Side-chain swaps in a minibinder against a bacterial PC4 domain protein

The target was a bacterial protein containing a transcriptional coactivator p15 (PC4) C-terminal domain: MMAFKYEITERIAVLSTNSSGWERQLNLISWNDHEPKYDIRDWSPDGSKMGKGISMTKEDLIALKGILDDMEL

The starting design was a helical minibinder of 74 residues: SNPRKDALESRKFYYILELAIDMLQIRKLEASDDDSPDKRRELRDLRKSAAKLKRQIAATRRQIAEIEAEIAAQ

In silico complex, binder last:
């Protein structure tokens, strides 16, 4: 039985780095060979461990800008 | 560096994104012509989820403010 698989198809940006060296990254990721989706996720310093994250389509990412502008952050 | 504050900031960031995604799904369902019981149930669940996330964000902001006040007093 195969485990879940992923591929970072494009490394877009490091949004922040915390004191422990974990990076919040924006990437394009293909999950199980499906069409790549935008992914915002925390990664360990050596990139070996995935942390908390959210995956979304390009359409959702674009719409998210408007929602975030209206939210109190 | 403050590891407690860093963890709370990360938690808050993802709560805000999760809330924004819930709001997108709510807007999509509200725009749909579907009037099925499944749609009404999904809307109720999403609205409940959004309300919980708002409370979690508020609680996390208070915890961060407490830590910031402690640091400023040093």
């Amino acid at each position: 039985m195969m485990a879940f698989k992923y591929e970072i198809t494009e490394r877009i940006a490091v949004l922040s780095t915390n004191s422990s060296g974990w990076e919040r990254q924006l990437n394009l990721i293909s999950w199980n060979d499906h069409e790549p989706k935008y992914d915002i996720r925390d990664w360990s310093p050596d990139g070996s461990k995935m942390g908390k994250g959210i995956s979304m389509t390009k359409e959702d990412l674009i719409a998210l800008k408007g929602i975030l502008d209206d939210m109190e952050l | 560096s403050n590891p407690r504050k860093d963890a709370l900031e990360s938690r808050k960031f993802y709560y805000i994104l999760e809330l924004a995604i819930d709001m997108l799904q709510i807007r999509k369902l509200e725009a749909s012509d579907d009037d099925s019981p499944d749609k009404r149930r999904e809307l109720r669940d999403l609205r409940k989820s959004a309300a919980k996330l708002k409370r979690q964000i508020a609680a996390t902001r208070r915890q961060i403010a407490e830590i910031e006040a402690e640091i400023a007093a040093q």

The site on the target had two main parts. Strands supplied R24, I40, R41, D42, K52, G53 and I54, while a helical stretch supplied E59, D60, A63, L64, G66, I67 and D70. S20 lay in a loop. All structures and outcomes here were computed rather than measured, with each effect judged by comparing predicted interfaces. Every mutant was made from the best design so far, called the template.

The first mutant combined L to Y at position 24, in the binder's first helix, with L to Y at position 53, in its second. The starting design could not be placed reliably on the target, so neither leucine had contacts to describe. Predicted binding was stronger, and this mutant became the template. Y24 lay against target A63, G66 and I67, whereas Y53 made no consistent contact. Glycine leaves room on a helix surface for a flat ring, so Y24 seemed the likelier contributor, although this pair alone could not establish that.

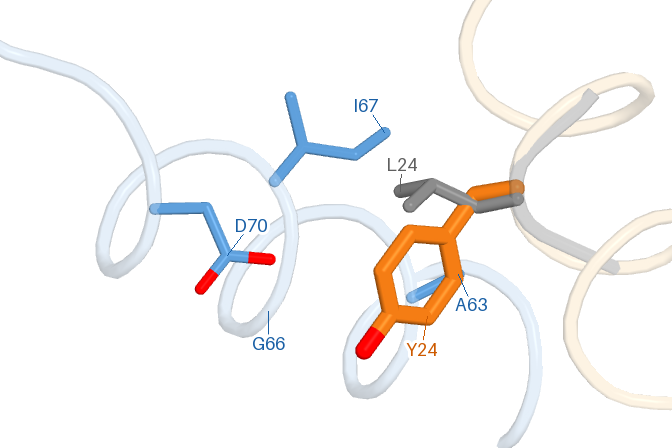
L to Y at position 24 near target A63, G66, I67 and D70, with the old binder laid onto the new pose, the old side chain gray, the new one orange and target residues blue. Throughout, dashed lines are the polar contacts of just the one model drawn; only those that persist from model to model count as bonds in the text.

Next came R to E at position 11, where the first-helix arginine rested against target K52. Predicted binding was about the same, and the template was kept. The glutamate also touched K52. Opposite charges might have been expected to help, but charge apparently mattered little at this contact.

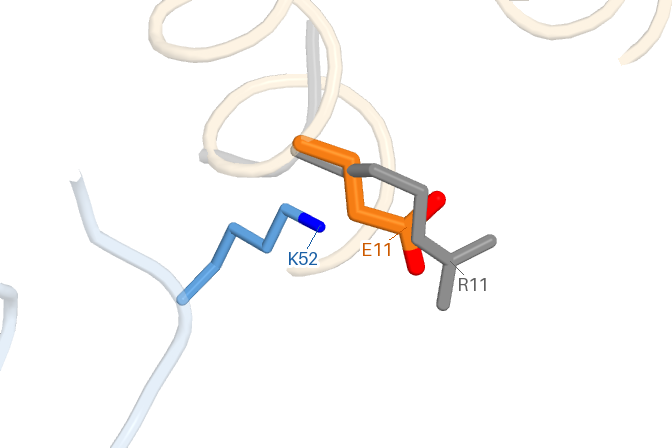
R to E at position 11, beside target K52.

The swap of E to A at position 18 shortened a first-helix side chain that lay against target I54. This mutant was predicted to bind more tightly and was carried forward. The alanine only grazed I54, and binder Q25 gained a hydrogen bond to the backbone of target E59. Removing a carboxylate from beside a hydrophobic residue may have lowered the cost of shedding water and let the helix settle.

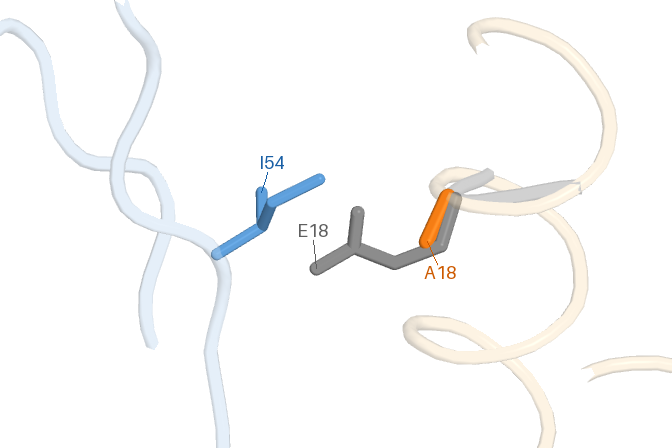
E to A at position 18, beside target I54.

F to Y at position 13 added a hydroxyl to a first-helix ring that leaned on target R24. Predicted binding was far weaker, so F13 stayed. The binder took up a different pose, with the tyrosine against target L73. The original arrangement may have had no good place for the extra polar group.

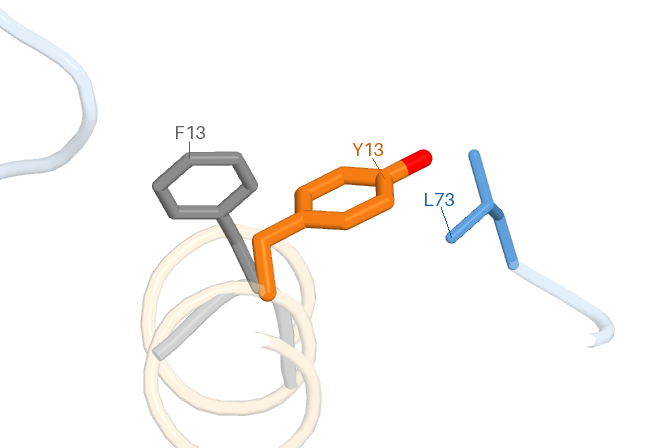
F to Y at position 13 with target L73, the old binder laid onto the new pose.

The neighbouring swap was Y to R at position 14. The tyrosine had hydrogen-bonded to target R24 and D42 and nestled against both, as well as I40, R41, K52, G53 and I54. The mutant was predicted to bind much more weakly and was dropped. No dependable bound arrangement emerged. Arginine probably could not reproduce the ring's fit against the strands, and it brought positive charge toward several basic residues.

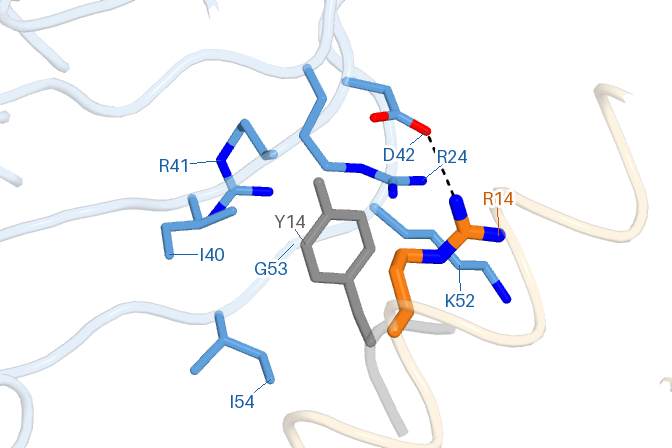
Y to R at position 14, among target R24, I40, R41, D42, K52, G53 and I54.

M to E at position 23 changed a first-helix residue that had no lasting contact with the target. Predicted binding became stronger, and the mutant took over as the template. The glutamate had no regular partner on the target either, so the contacts did not explain the gain.

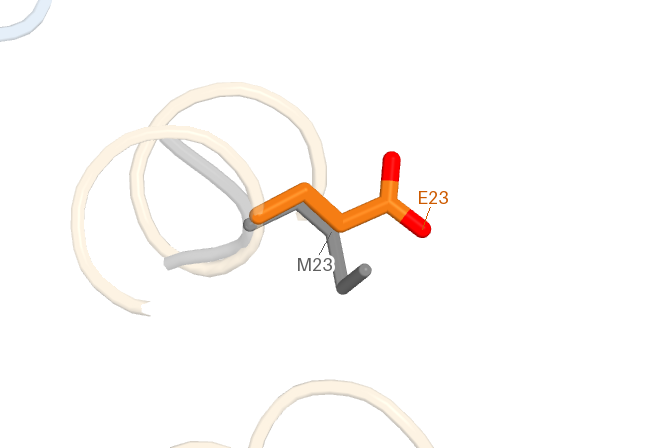
M to E at position 23, with no target residue near enough to be drawn.

Y to L at position 24 restored the original residue where the tyrosine had covered target A63, G66 and I67. Predicted binding weakened sharply, and Y24 was retained. The binder could no longer be positioned with confidence. Since Y53 was still present, this reversal isolated the importance of Y24. A branched leucine presumably matched the shallow patch less well than a broad ring.

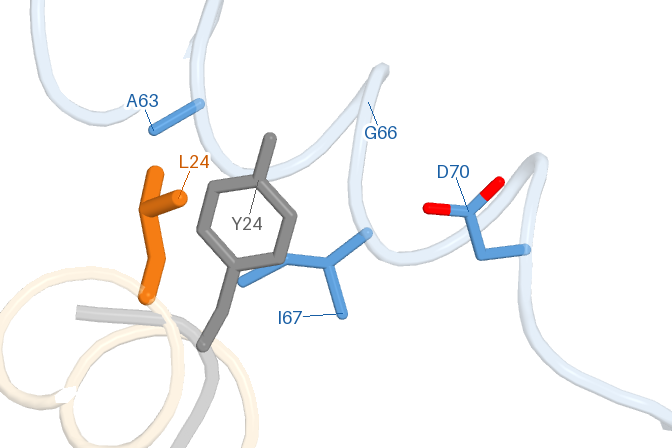
Y to L at position 24, near target A63, G66, I67 and D70.

A double mutant joined S to N at position 1 with F to L at position 13. The serine, in the binder's terminal loop, had hydrogen-bonded to target S20, and the phenylalanine had touched target R24. The pair gave far weaker predicted binding and was set aside. It yielded no reliable complex. A need for phenylalanine at position 13 would fit both this result and the earlier tyrosine swap, but the change at position 1 could also have contributed.

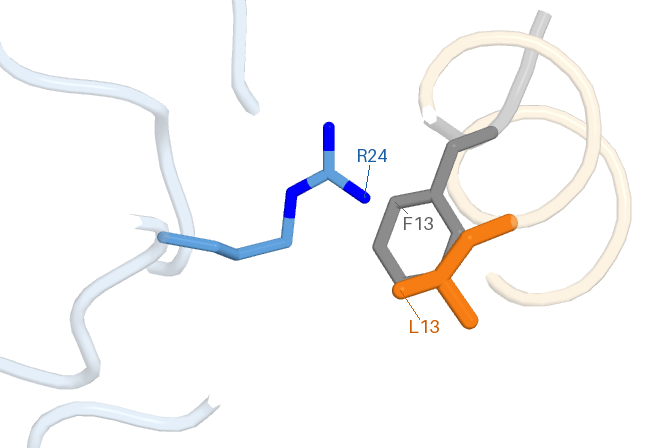
F to L at position 13, beside target R24.

Y to S at position 24 put a small polar side chain in place of the ring lying on target A63, G66 and I67. This mutant was predicted to bind far more weakly, and the template stood. The binder shifted, with S24 touching and hydrogen-bonding to target D60. Binder S10 gained a hydrogen bond to target R24, and binder L17 and I21 met target L64 and M56, respectively. Meanwhile binder Q25 left target A63, and binder E42 moved away from the like charge of target E59. These new contacts apparently could not make up for the lost ring.

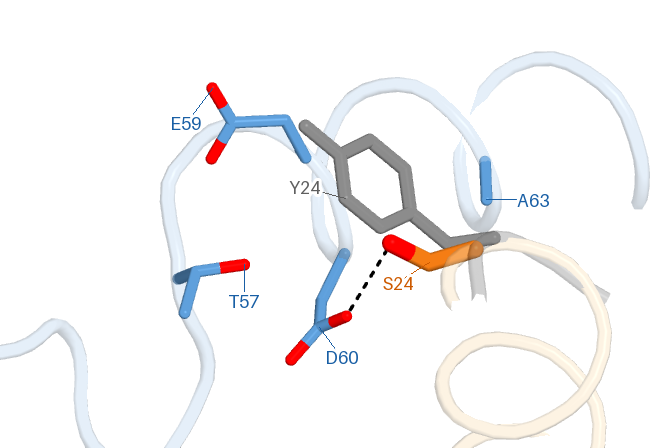
Y to S at position 24 near target T57, E59, D60 and A63, the old binder laid onto the new pose.

Two first-helix swaps then came together, L to M at position 17 and Q to E at position 25. The leucine had touched target I54. In this template the glutamine hydrogen-bonded to target D60 and rested on A63. Predicted binding was much weaker, and neither swap was kept. The binder's placement became uncertain. Glutamate may have been repelled by target E59 and D60, or the flexible methionine may have packed less well, and the two effects could not be separated.

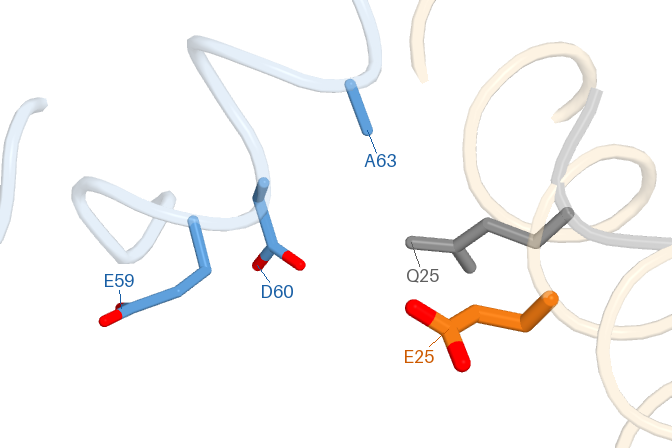
Q to E at position 25, near target E59, D60 and A63.

Y to R at position 14 was then tried again, replacing the tyrosine that bridged target R24 and D42. As before, predicted binding was far weaker and the template was unchanged. Once more there was no trustworthy pose, consistent with arginine being a poor substitute for the ring.

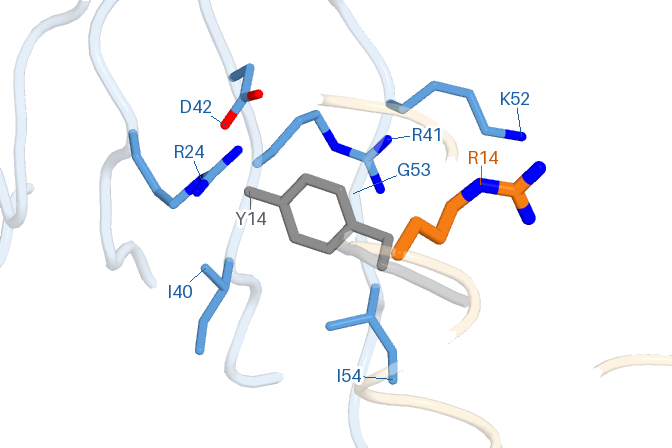
Y to R at position 14, laid onto the earlier design's pose among target residues including R24, D42 and I54.

Another mutant paired Y to L at position 24 with Q to F at position 25. The tyrosine had contacted target A63, G66 and I67, and the glutamine D60 and A63. It was predicted to bind much more weakly and was discarded. No clear binding mode was found. The leucine swap had already caused a large loss alone, and a ring placed one residue along did not rescue it.

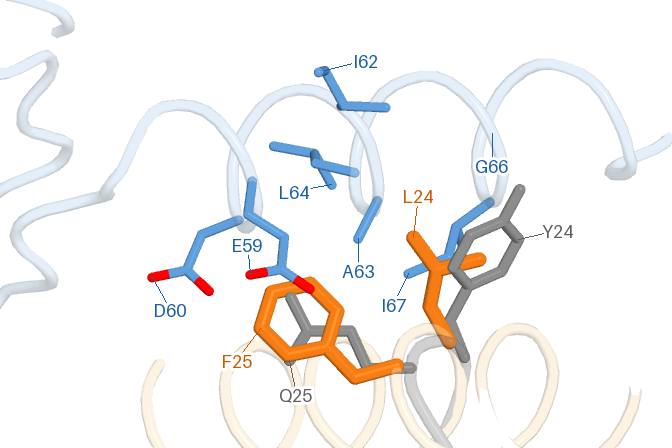
Y to L at position 24 and Q to F at position 25, laid onto the earlier design's pose near target residues including D60, A63, G66 and I67.

Y to V at position 14 placed a short hydrophobic side chain where the tyrosine had spread across the target strands. Far weaker predicted binding followed, and Y14 stayed. The mutant had no well-defined position on the target. Valine probably lacked the reach, and its side chain could form neither hydrogen bond.

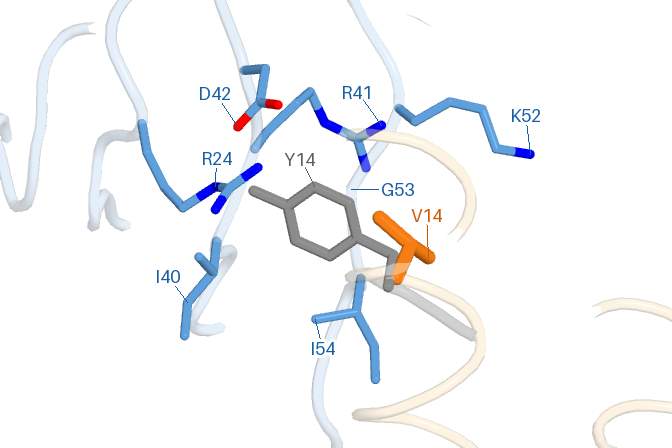
Y to V at position 14, laid onto the earlier design's pose among target residues including R24, I40 and D42.

R to D at position 11 was combined with Y to H at position 14, changing both the arginine beside target K52 and the tyrosine bonded to target R24 and D42. Predicted binding was much weaker, so the template remained. The contacts could not be assigned reliably. Because position 11 had tolerated glutamate, suspicion fell on histidine, whose smaller ring may not have reached the tyrosine's partners, but neither swap was tested alone.

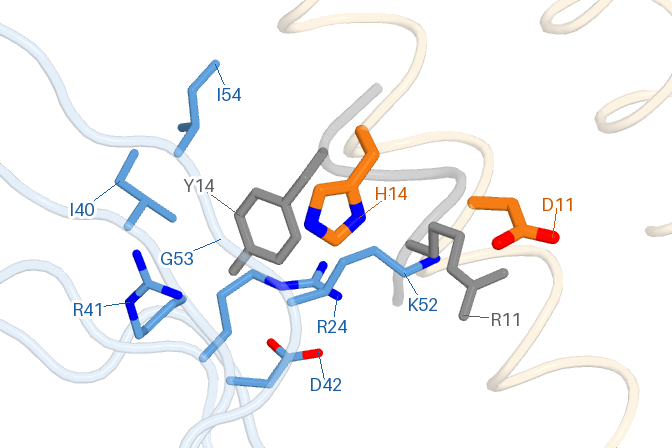
Y to H at position 14 and R to D at position 11, with target residues including R24, D42 and K52.

Y to D at position 14 introduced an acid where the ring had met target R24, R41 and K52, among others. The mutant was predicted to bind far more weakly and was not kept. It gave no convincing pose. Despite the basic neighbours, aspartate was probably too short to fill the space, and it may have been repelled by target D42.

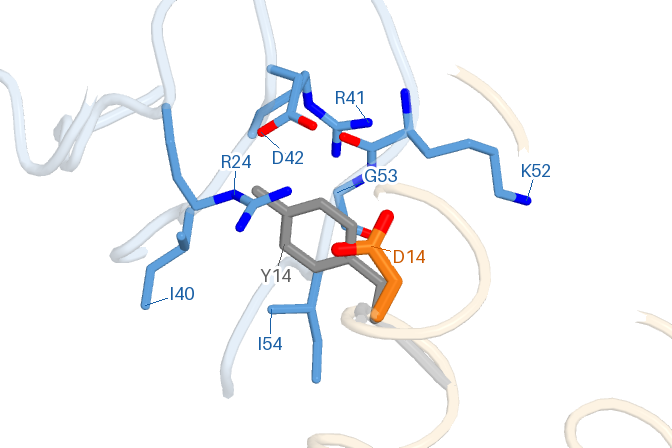
Y to D at position 14, laid onto the earlier design's pose among target residues including R24, R41, D42 and K52.

R to Q at position 11 came with Y to F at position 24. The arginine had touched target K52, and the tyrosine A63, G66 and I67. Predicted binding was essentially unchanged, and the template was retained. Both new residues kept the contacts of the old ones. Set beside the leucine and serine results, this suggested that position 24 depended on the aromatic ring and had little need of the hydroxyl.

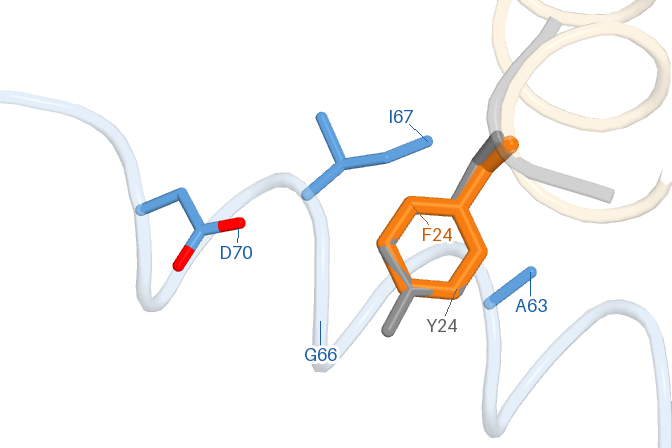
Y to F at position 24, near target A63, G66, I67 and D70.

The best design overall carried E to A at position 18, M to E at position 23, and L to Y at positions 24 and 53. It was predicted to bind far more tightly than the starting design, with a confidently modelled interface. Its sequence was: SNPRKDALESRKFYYILALAIDEYQIRKLEASDDDSPDKRRELRDLRKSAAKYKRQIAATRRQIAEIEAEIAAQ

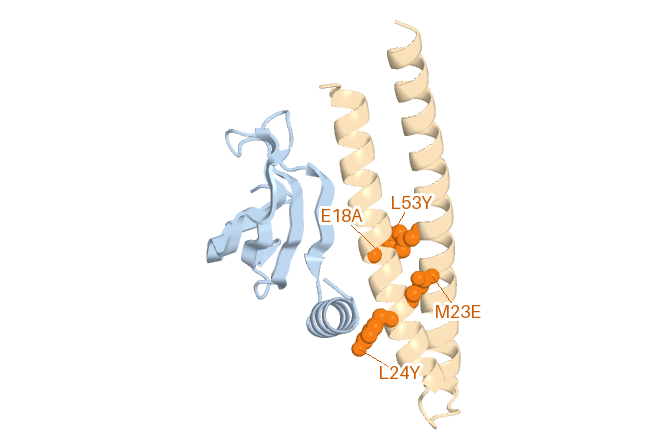
The whole final complex, with the target pale blue, the binder pale orange and the side chains that differ from the start as orange spheres.

For this target, the predictions favored a helix anchored by two aromatic residues. Binder position 14 called for tyrosine, lying across the strands and hydrogen-bonding to target R24 and D42. Position 24 called for tyrosine or phenylalanine over target A63, G66 and I67. Phenylalanine was preferred at binder position 13, against target R24. Alanine did better than glutamate at position 18, and glutamate better than methionine at position 23, while position 11 accepted arginine, glutamate or glutamine.

Around the anchors, binder S1, S10 and Q25 hydrogen-bonded to target S20, D42 and D60, respectively, and binder L17 and I21 lay against target I54 and D60, though none of these contacts was tested alone. The predictions argued against arginine, valine or aspartate at position 14, leucine or serine at position 24, and tyrosine at position 13. On the less certain evidence of paired swaps, they also discouraged histidine at position 14, leucine at position 13, and an acid at position 25 facing the target's E59 and D60.